A leucine at the very end of the target's chain sits where the antibody's heavy and light chains meet. The target is the MerR-type helix-turn-helix domain of HI_0293, a probable heavy metal-dependent transcriptional regulator from Haemophilus influenzae. All structures and outcomes here are computed predictions, untested by experiment.

Target sequence: MNISEAAKLVGLSTKQIRDYEKMGLIKPAVRSLSGYRNYGESDLERLHFIRHSRNVGFSLHQIAQLLAL

Starting antibody Fv: VH: QVQLVQSGAEVKKPGSSVKVSCKASGGSSNNYLLSWVRQAPGQGLEYLGYIIPLFGMKRYNQKFKGRVTITADKSTSTAYMELSSLRSEDTAVYYCARFPLIPDSENYPDYWGQGTMVTVSS VL: DVVMTQSPLSLPVTLGQPASISCRSSQSLVNSFGETNLYWFQQRPGQSPRRLIYKVSNRDSGVPDRFSGSGSGTDFTLKISRVEAEDVGVYYCMQMLQFPITFGQGTKLEIK

A model of the two together, with the target as the first chain:
């Protein structure tokens, strides 16, 4: 699915998803033949985890460290 | 002050399973990796895996994946580690430990259980 | 996996003399926030391990100031300025940068 579909599904903005990619919280998206970002099931699971962790009060710093483990 | 108390020593036959408990008293568990580490007699420390009870997030060292299961019961502040298909090489002291989830504070210590000896013999 | 290599593995020391333990990681332990995820543990005979030093050089509460940690990147050192009888045990370095968490082989400190 594309970035707009992923954002809607996980309850994030497309800017947030791009920022998380820049920060290394998620892997760079696989690109479609047209060059658009393509998100799979594992990408969505990771985005759901990031959103949930933010909602319970974890900082992005703490989340980055959790995801490295 | 947190205290981790583990279940007692066990003697097991090869091919069986063992389940070790780790009960926490005091403090909050939300900011810790709840880890399992083992030490064979006269040997070093070996990391098995962790659970973060707040998220249910778990990871197992691939060396043990398929044989290790880690669970937690938040209502009793108790974590469990189960090791299946036991071999003589699994004879070790098994520790639970709470490592701080990335110290935002220098004052967050680790806490270790007293260890549980698991002996696997025919 | 990140390999942690300690040297020496056996360290006999005269009481009151300094001791130095080396730990080398197979890759940098610096995270994206500039923190170095290297830790030192002590295991006294018959006891559970305990943390002495977190993030290279920070002593835990209750750890005597004769213990100090240093290093950067991939090379780290634990020093004891004057060894006391209570310092007997095995010392481990550990990385907590990435999974799986890994330990050095251990350094057994003995009084000779």
């Amino acid at each position: 699915m594309n970035i707009s579909e992923a954002a809607k599904l996980v309850g994030l903005s497309t800017k947030q998803i791009r920022d998380y990619e820049k920060m290394g919280l998620i892997k760079p998206a696989v690109r479609s033949l047209s060059g658009y970002r393509n998100y799979g099931e594992s990408d969505l699971e990771r985005l759901h985890f990031i959103r949930h962790s933010r909602n319970v009060g974890f900082s992005l710093h703490q989340i980055a460290q959790l995801l490295a483990l | 002050q947190v205290q981790l108390v583990q279940s007692g020593a066990e003697v097991k036959k090869p091919g069986s399973s063992v389940k070790v408990s780790c009960k926490a008293s005091g403090g909050s568990s939300n900011n810790y990796l709840l880890s399992w580490v083992r030490q064979a007699p006269g040997q070093g420390l070996e990391y098995l895996g962790y659970i973060i009870p707040l998220f249910g997030m778990k990871r197992y060292n691939q060396k043990f994946k398929g044989r290790v299961t880690i669970t937690a019961d938040k209502s009793t502040s108790t974590a469990y580690m189960e090791l299946s298909s036991l071999r003589s090489e699994d004879t070790a002291v098994y520790y639970c430990a709470r490592f701080p989830l990335i110290p935002d504070s220098e004052n967050y210590p680790d806490y270790w259980g007293q260890g549980t000896m698991v002996t696997v013999s025919s | 996996d990140v390999v942690m290599t300690q040297s020496p593995l056996s360290l006999p020391v005269t009481l009151g003399q300094p001791a130095s333990i080396s730990c080398r990681s197979s890759q940098s332990l610096v995270n994206s926030f500039g923190e170095t995820n290297l830790y030192w543990f002590q295991q006294r005979p018959g006891q559970s391990p305990r943390r002495l030093i977190y993030k290279v050089s920070n002593r835990d509460s209750g750890v005597p100031d004769r213990f100090s940690g240093s290093g950067s990147g991939t090379d780290f050192t634990l020093k004891i300025s004057r060894v006391e009888a209570e310092d007997v045990g095995v010392y481990y370095c550990m990385q907590m940068l990435q999974f799986p968490i890994t330990f050095g082989q251990g350094t057994k400190l003995e009084i000779k």

Numbering runs sequentially along each chain. Binder residues are marked heavy or light, and all others are the target's. Initially, heavy Tyr50 and Arg59 and light Met96 and Phe99 surround that terminal Leu69, while heavy Leu54 and Phe55 cover the target's Val56 and Phe58. Each variant is compared with its parent, the best design so far.

## Light 33 and 35

Light Phe33 rests against the target's His61 and Ala64, and light Glu35 hydrogen-bonds to His61. Is binding impaired by light F33N and E35S?

No, predicted binding is preserved, and the parent stays. The variant cannot be placed reliably on the target, so contacts offer no explanation.

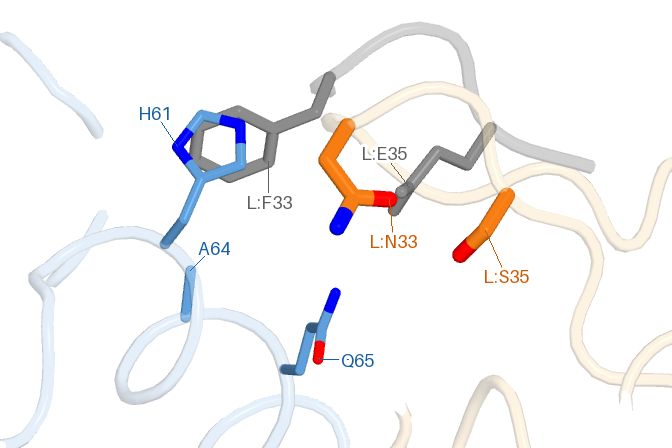
Light F33N and E35S near target His61, Ala64 and Gln65, with old side chains gray, new ones orange and target residues blue. Only one of the repeated predictions is pictured each time, with dashes for its possible hydrogen bonds; the text follows the consensus of the predictions, so the two can differ.

## Light 99

Light Phe99 lies against Leu69, and its backbone hydrogen-bonds to that of Ala68. Were the binder to carry light F99M, how would it fare?

It is predicted to fare better and becomes the parent. Methionine keeps both interactions, while heavy Ile52 gains contact with Phe58, heavy Met57 with Leu66 and heavy Leu101 with Gln62. A flexible side chain may let the heavy chain settle closer than a rigid ring does.

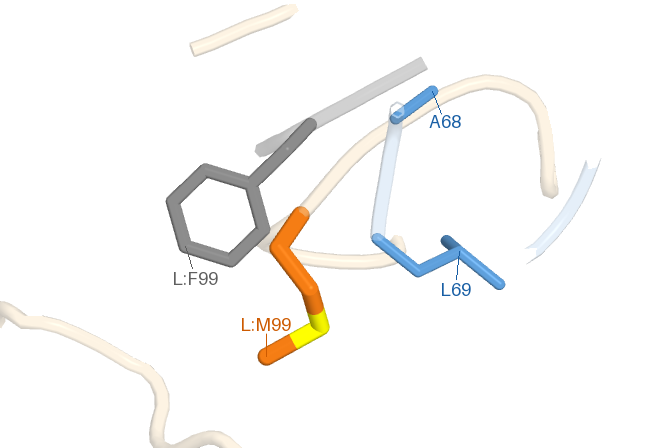
Light F99M beside target Ala68 and Leu69.

## Heavy 31 and light 33

Heavy Asn31 hydrogen-bonds to Gln62, and light Phe33 still covers His61 and Ala64. Would a variant with heavy N31S and light F33Q bind better or worse?

Worse than the parent, by prediction. No dependable pose emerges, so the cost cannot be traced to either edit.

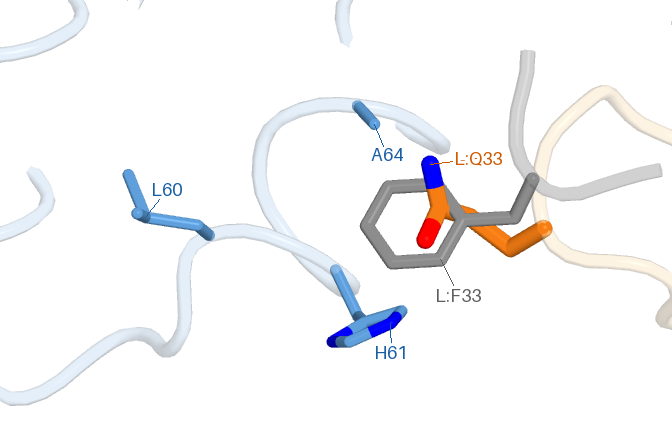
Light F33Q near target Leu60, His61 and Ala64.

## Heavy 52 and light 32

Heavy Ile52 touches Phe58 and Leu66, whereas light Ser32 only grazes Met23 and Ala64. Is heavy I52L with light S32I affinity-enhancing, affinity-reducing or neutral?

The pair is modelled as affinity-enhancing and is carried forward. Light Ile32 nestles against Gly24, Leu25 and Ala64, while heavy Leu52 keeps only Leu66. The backbone of heavy Ile102 gains hydrogen bonds to Gln62 and Gln65, replacing those from heavy Asn31 and Leu101. Isoleucine plausibly suits its nonpolar surroundings better than serine, though neither edit is tested alone.

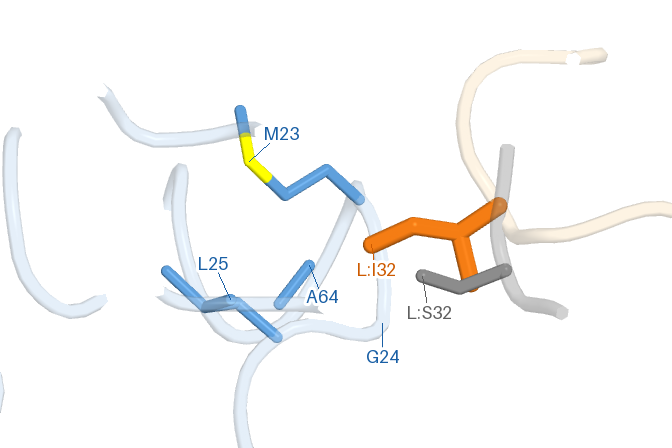
Light S32I among target Met23, Gly24, Leu25 and Ala64.

## Light 35 and 99

Light Glu35 now leans on His61, and light Met99 on Leu69. If the binder carried light E35V and M99L, would binding get stronger?

No, it is expected to stay about the same, and the parent remains. Light Val35 only brushes His61, and light Leu99 still meets Leu69, suggesting that leucine can stand in for methionine.

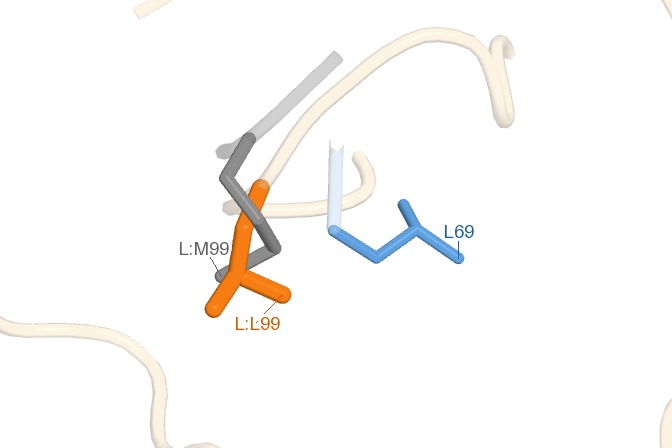
Light M99L beside target Leu69.

## Light 35, 37 and 99

Light Glu35 contacts His61, light Asn37 skims Gln65, and light Met99 touches Leu69. Is a variant with light E35T, N37L and M99F worse at binding?

Yes, it is computed to be worse. Light Thr35 and Leu37 make no lasting target contact. Light Phe99 touches Leu69 and bonds to Ala68 through its backbone, but heavy Phe55 loses Phe49 and Val56. Undoing the earlier methionine edit probably contributes, although the other edits may too.

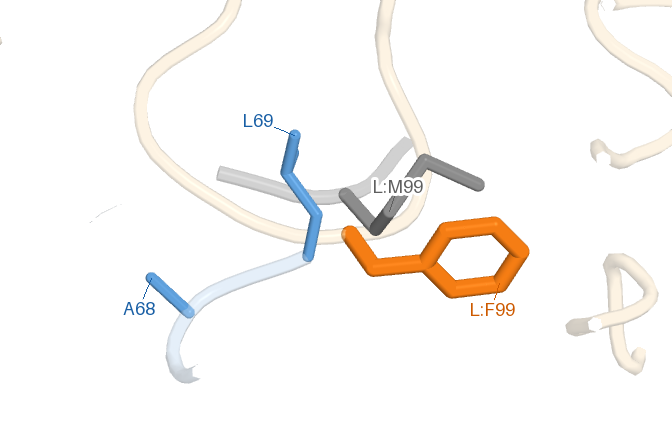
Light M99F beside target Ala68 and Leu69.

## Heavy 57 and light 97

Heavy Met57 sits against Phe49, and light Leu97 just reaches Ala68 and Leu69. Is binding impaired by heavy M57R and light L97I?

No, it is predicted to be preserved, leaving the parent in place. Heavy Arg57 keeps Phe49 and hydrogen-bonds to the backbones of Leu66 and Leu69, while light Ile97 stays peripheral. Heavy Arg59, however, loses its own bond to Leu69, so gains and losses may cancel.

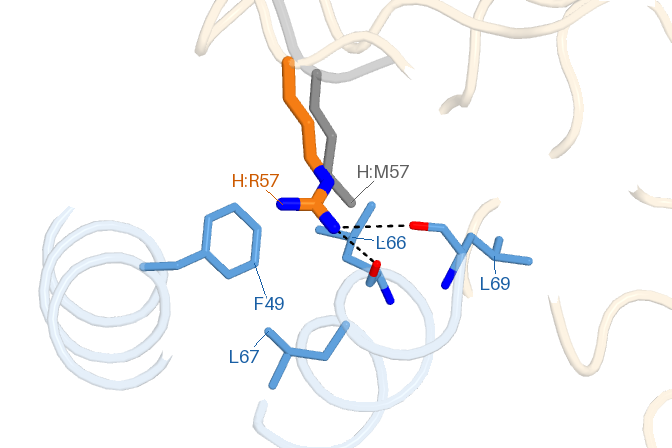
Heavy M57R with target Phe49, Leu66, Leu67 and Leu69.

## Heavy 33, 55 and 101

Heavy Leu33 grazes Leu66 and Leu69, and heavy Leu101 contacts Gln62 and Leu66. Heavy Phe55 lies among Phe49, His52, Ser53, Val56 and Phe58. How would the binder fare with heavy L33I, F55W and L101K?

Far worse than the parent, the prediction says, and its placement becomes uncertain. Tryptophan may crowd a snug site, or lysine may bring charge against nonpolar Leu66, but both explanations are conjecture.

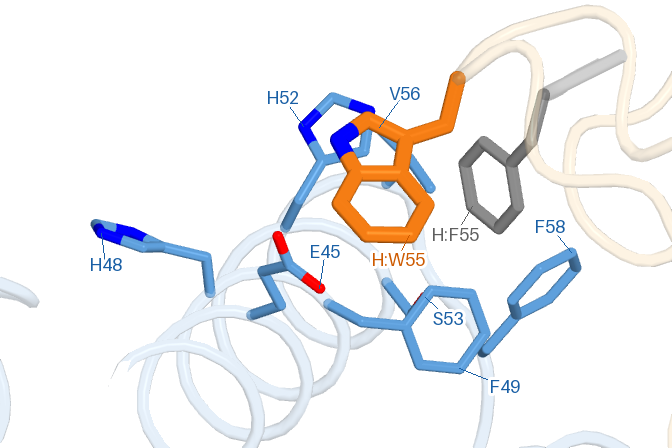
Heavy F55W near target Phe49, His52, Ser53, Val56 and Phe58.

## Heavy 28, light 32 and 97

Heavy Ser28 has no consistent partner, light Ile32 meets Gly24, Leu25 and Ala64, and light Leu97 brushes Ala68 and Leu69. Would heavy S28T with light I32L and L97V bind better or worse?

Neither: modelled binding is about the same, so the parent is retained. Heavy Thr28 and light Val97 remain marginal, and light Leu32 touches its patch only faintly. Gains elsewhere, such as heavy Asn30 against Phe58, may compensate.

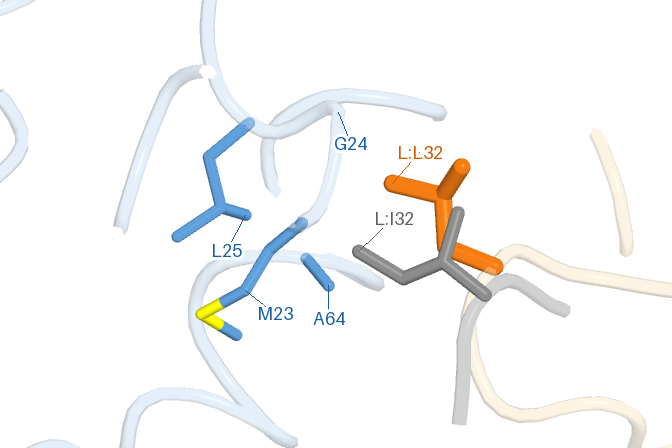
Light I32L among target Met23, Gly24, Leu25 and Ala64.

## Heavy 30, light 97 and 101

Heavy Asn30 makes no persistent contact, light Leu97 skims Ala68 and Leu69, and light Ile101 presses on Leu69. Is heavy N30L with light L97V and I101W affinity-enhancing, affinity-reducing or neutral?

It is predicted to be strongly affinity-reducing, with no trustworthy pose. Since light L97V is tolerated in the previous variant, suspicion falls on the other edits, perhaps on tryptophan taking the space that Leu69 needs.

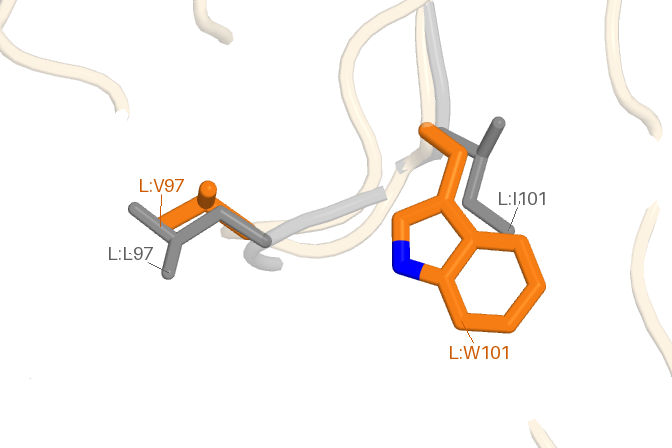
Light L97V and I101W, with the old binder laid onto the new pose and no target residue close enough to draw.

## Heavy 102

Heavy Ile102 rests on Gln65 and hydrogen-bonds through its backbone to Gln62 and Gln65. If the binder carried heavy I102P, would binding get stronger?

No, predicted binding probably weakens instead. Heavy Pro102 still touches Gln65 and bonds to Gln62, but its bond to Gln65 disappears. Proline restricts the backbone and lacks an amide hydrogen, either of which could explain that loss.

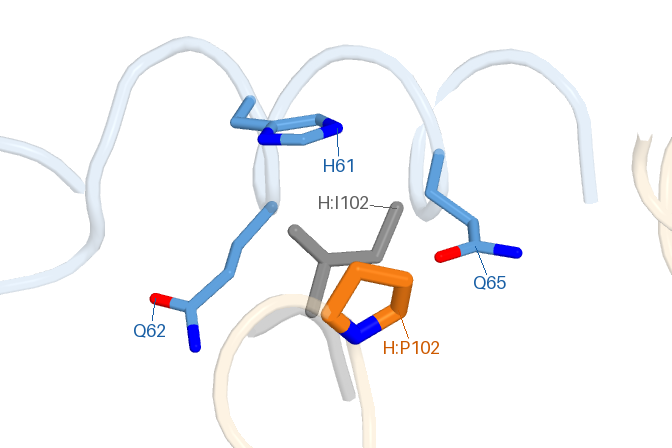
Heavy I102P beside target His61, Gln62 and Gln65.

## Heavy 103 and 104, light 31

Heavy Pro103 just reaches Gln62, while heavy Asp104 and light Asn31 have no stable target partner. Is a variant with heavy P103G and D104G plus light N31D worse at binding?

No, it is computed to be better and becomes the parent. The backbone of heavy Gly103 hydrogen-bonds to Ser59, heavy Gly104 grazes Gln62, and light Asp31 lies against His61 and hydrogen-bonds to it. Glycines may free the loop to approach the target, and a carboxylate suits histidine, but their contributions cannot be separated.

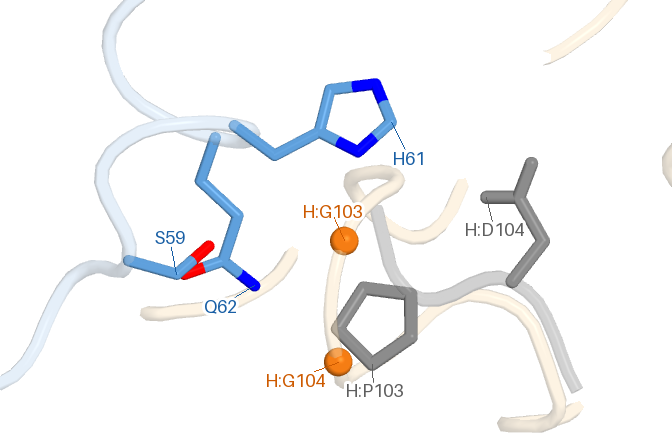
Heavy P103G and D104G near target Ser59, His61 and Gln62.

## Heavy 52 and 102, light 96

Heavy Leu52 touches Leu66, and light Met96 skims Gln65 and Leu69. Heavy Ile102 contacts His61 and Gln65, with backbone bonds to Gln62 and Gln65. Is binding impaired by heavy L52I and I102H with light M96N?

Yes, predicted binding is severely impaired. The edited positions keep their contacts, so these do not explain the drop. Heavy Phe55 loses Phe49 and His52, which may signal a shift in the overall fit.

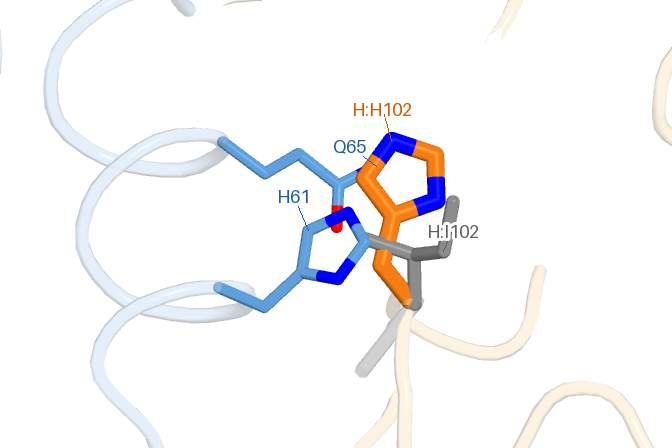
Heavy I102H beside target His61 and Gln65.

## Heavy 102, light 33 and 99

Heavy Ile102 engages His61, Gln62 and Gln65, and light Met99 meets Leu69. Light Phe33 spans Met23, Leu60, His61 and Ala64. Were the binder to carry heavy I102Y with light F33Q and M99I, how would it fare?

It is expected to fare far worse. Heavy Tyr102 holds only Gln65, while light Ile99 keeps Leu69. Light Gln33 hydrogen-bonds to His61 but gives up Met23 and Leu60, and light Asp31 loses its bond to His61. The new polar contacts apparently cannot repay these combined losses.

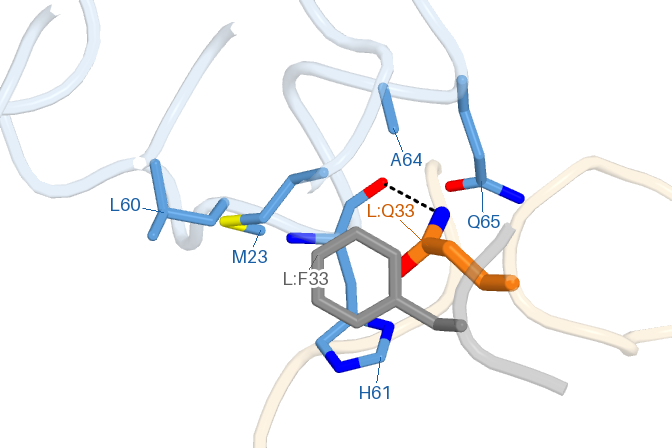
Light F33Q among target Met23, Leu60, His61, Ala64 and Gln65.

## Heavy 103 and light 97

Heavy Gly103 bonds to Ser59 through its backbone, and light Leu97 brushes Ala68 and Leu69. Would heavy G103H with light L97F bind better or worse?

Worse than the parent, as modelled. Heavy His103 leans on Gln62 and loses the Ser59 bond, while light Phe97 stays peripheral. The loop may need glycine's freedom to reach Ser59, though that edit is not isolated.

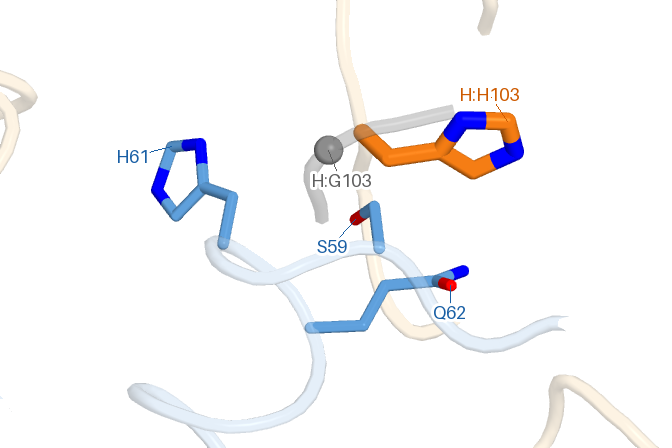
Heavy G103H near target Ser59, His61 and Gln62.

## Heavy 102, light 32 and 99

Heavy Ile102 holds His61, Gln62 and Gln65, light Ile32 touches Gly24 and Ala64, and light Met99 contacts Leu69. Is heavy I102P with light I32R and M99F affinity-enhancing, affinity-reducing or neutral?

It is computed to be sharply affinity-reducing. Heavy Pro102 lacks the backbone bonds to the glutamines, light Arg32 trades Ala64 for a bond to the Met23 backbone, and light Phe99 regains the Ala68 backbone bond. Earlier single edits suggest that proline and phenylalanine both contribute, while arginine's share is unknown.

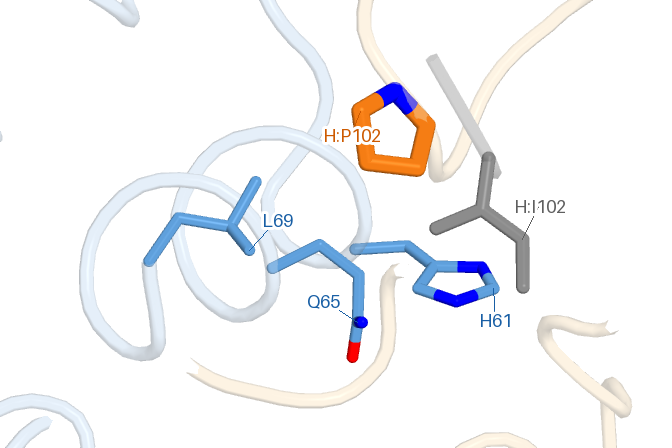
Heavy I102P near target His61, Gln65 and Leu69.

## What this target wants

The best design carries heavy I52L, P103G and D104G with light N31D, S32I and F99M. It is predicted to bind far better than the start, with moderate confidence in its interface.

Final sequence: VH: QVQLVQSGAEVKKPGSSVKVSCKASGGSSNNYLLSWVRQAPGQGLEYLGYILPLFGMKRYNQKFKGRVTITADKSTSTAYMELSSLRSEDTAVYYCARFPLIGGSENYPDYWGQGTMVTVSS VL: DVVMTQSPLSLPVTLGQPASISCRSSQSLVDIFGETNLYWFQQRPGQSPRRLIYKVSNRDSGVPDRFSGSGSGTDFTLKISRVEAEDVGVYYCMQMLQMPITFGQGTKLEIK

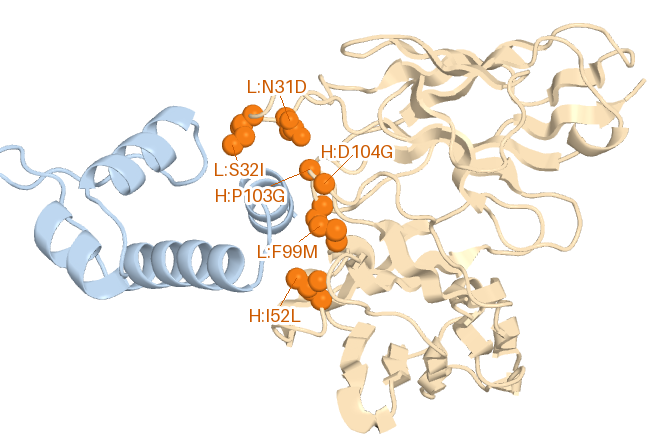
The final complex, with the target pale blue, the binder pale orange and side chains that differ from the start as orange spheres.

The predictions favor nonpolar cover for the target's Phe49, Val56, Phe58 and Leu66, supplied by heavy Leu52, Leu54, Phe55, Met57 and Leu101. Around Leu69, they favor methionine over phenylalanine at light 99, alongside light Ile101 and heavy Tyr50 and Arg59. Hydrophobic light Ile32 and Phe33 suit the surface around Ala64. The polar stretch of Ser59, His61, Gln62 and Gln65 takes hydrogen bonds from light Asp31, heavy Ser105 and the backbone of heavy Ile102 and Gly103.

The predictions argue against proline or aromatic rings at heavy 102, histidine at heavy 103, lysine at heavy 101, glutamine at light 33, and tryptophan at heavy 55 or light 101, although most of these warnings rest on combined edits.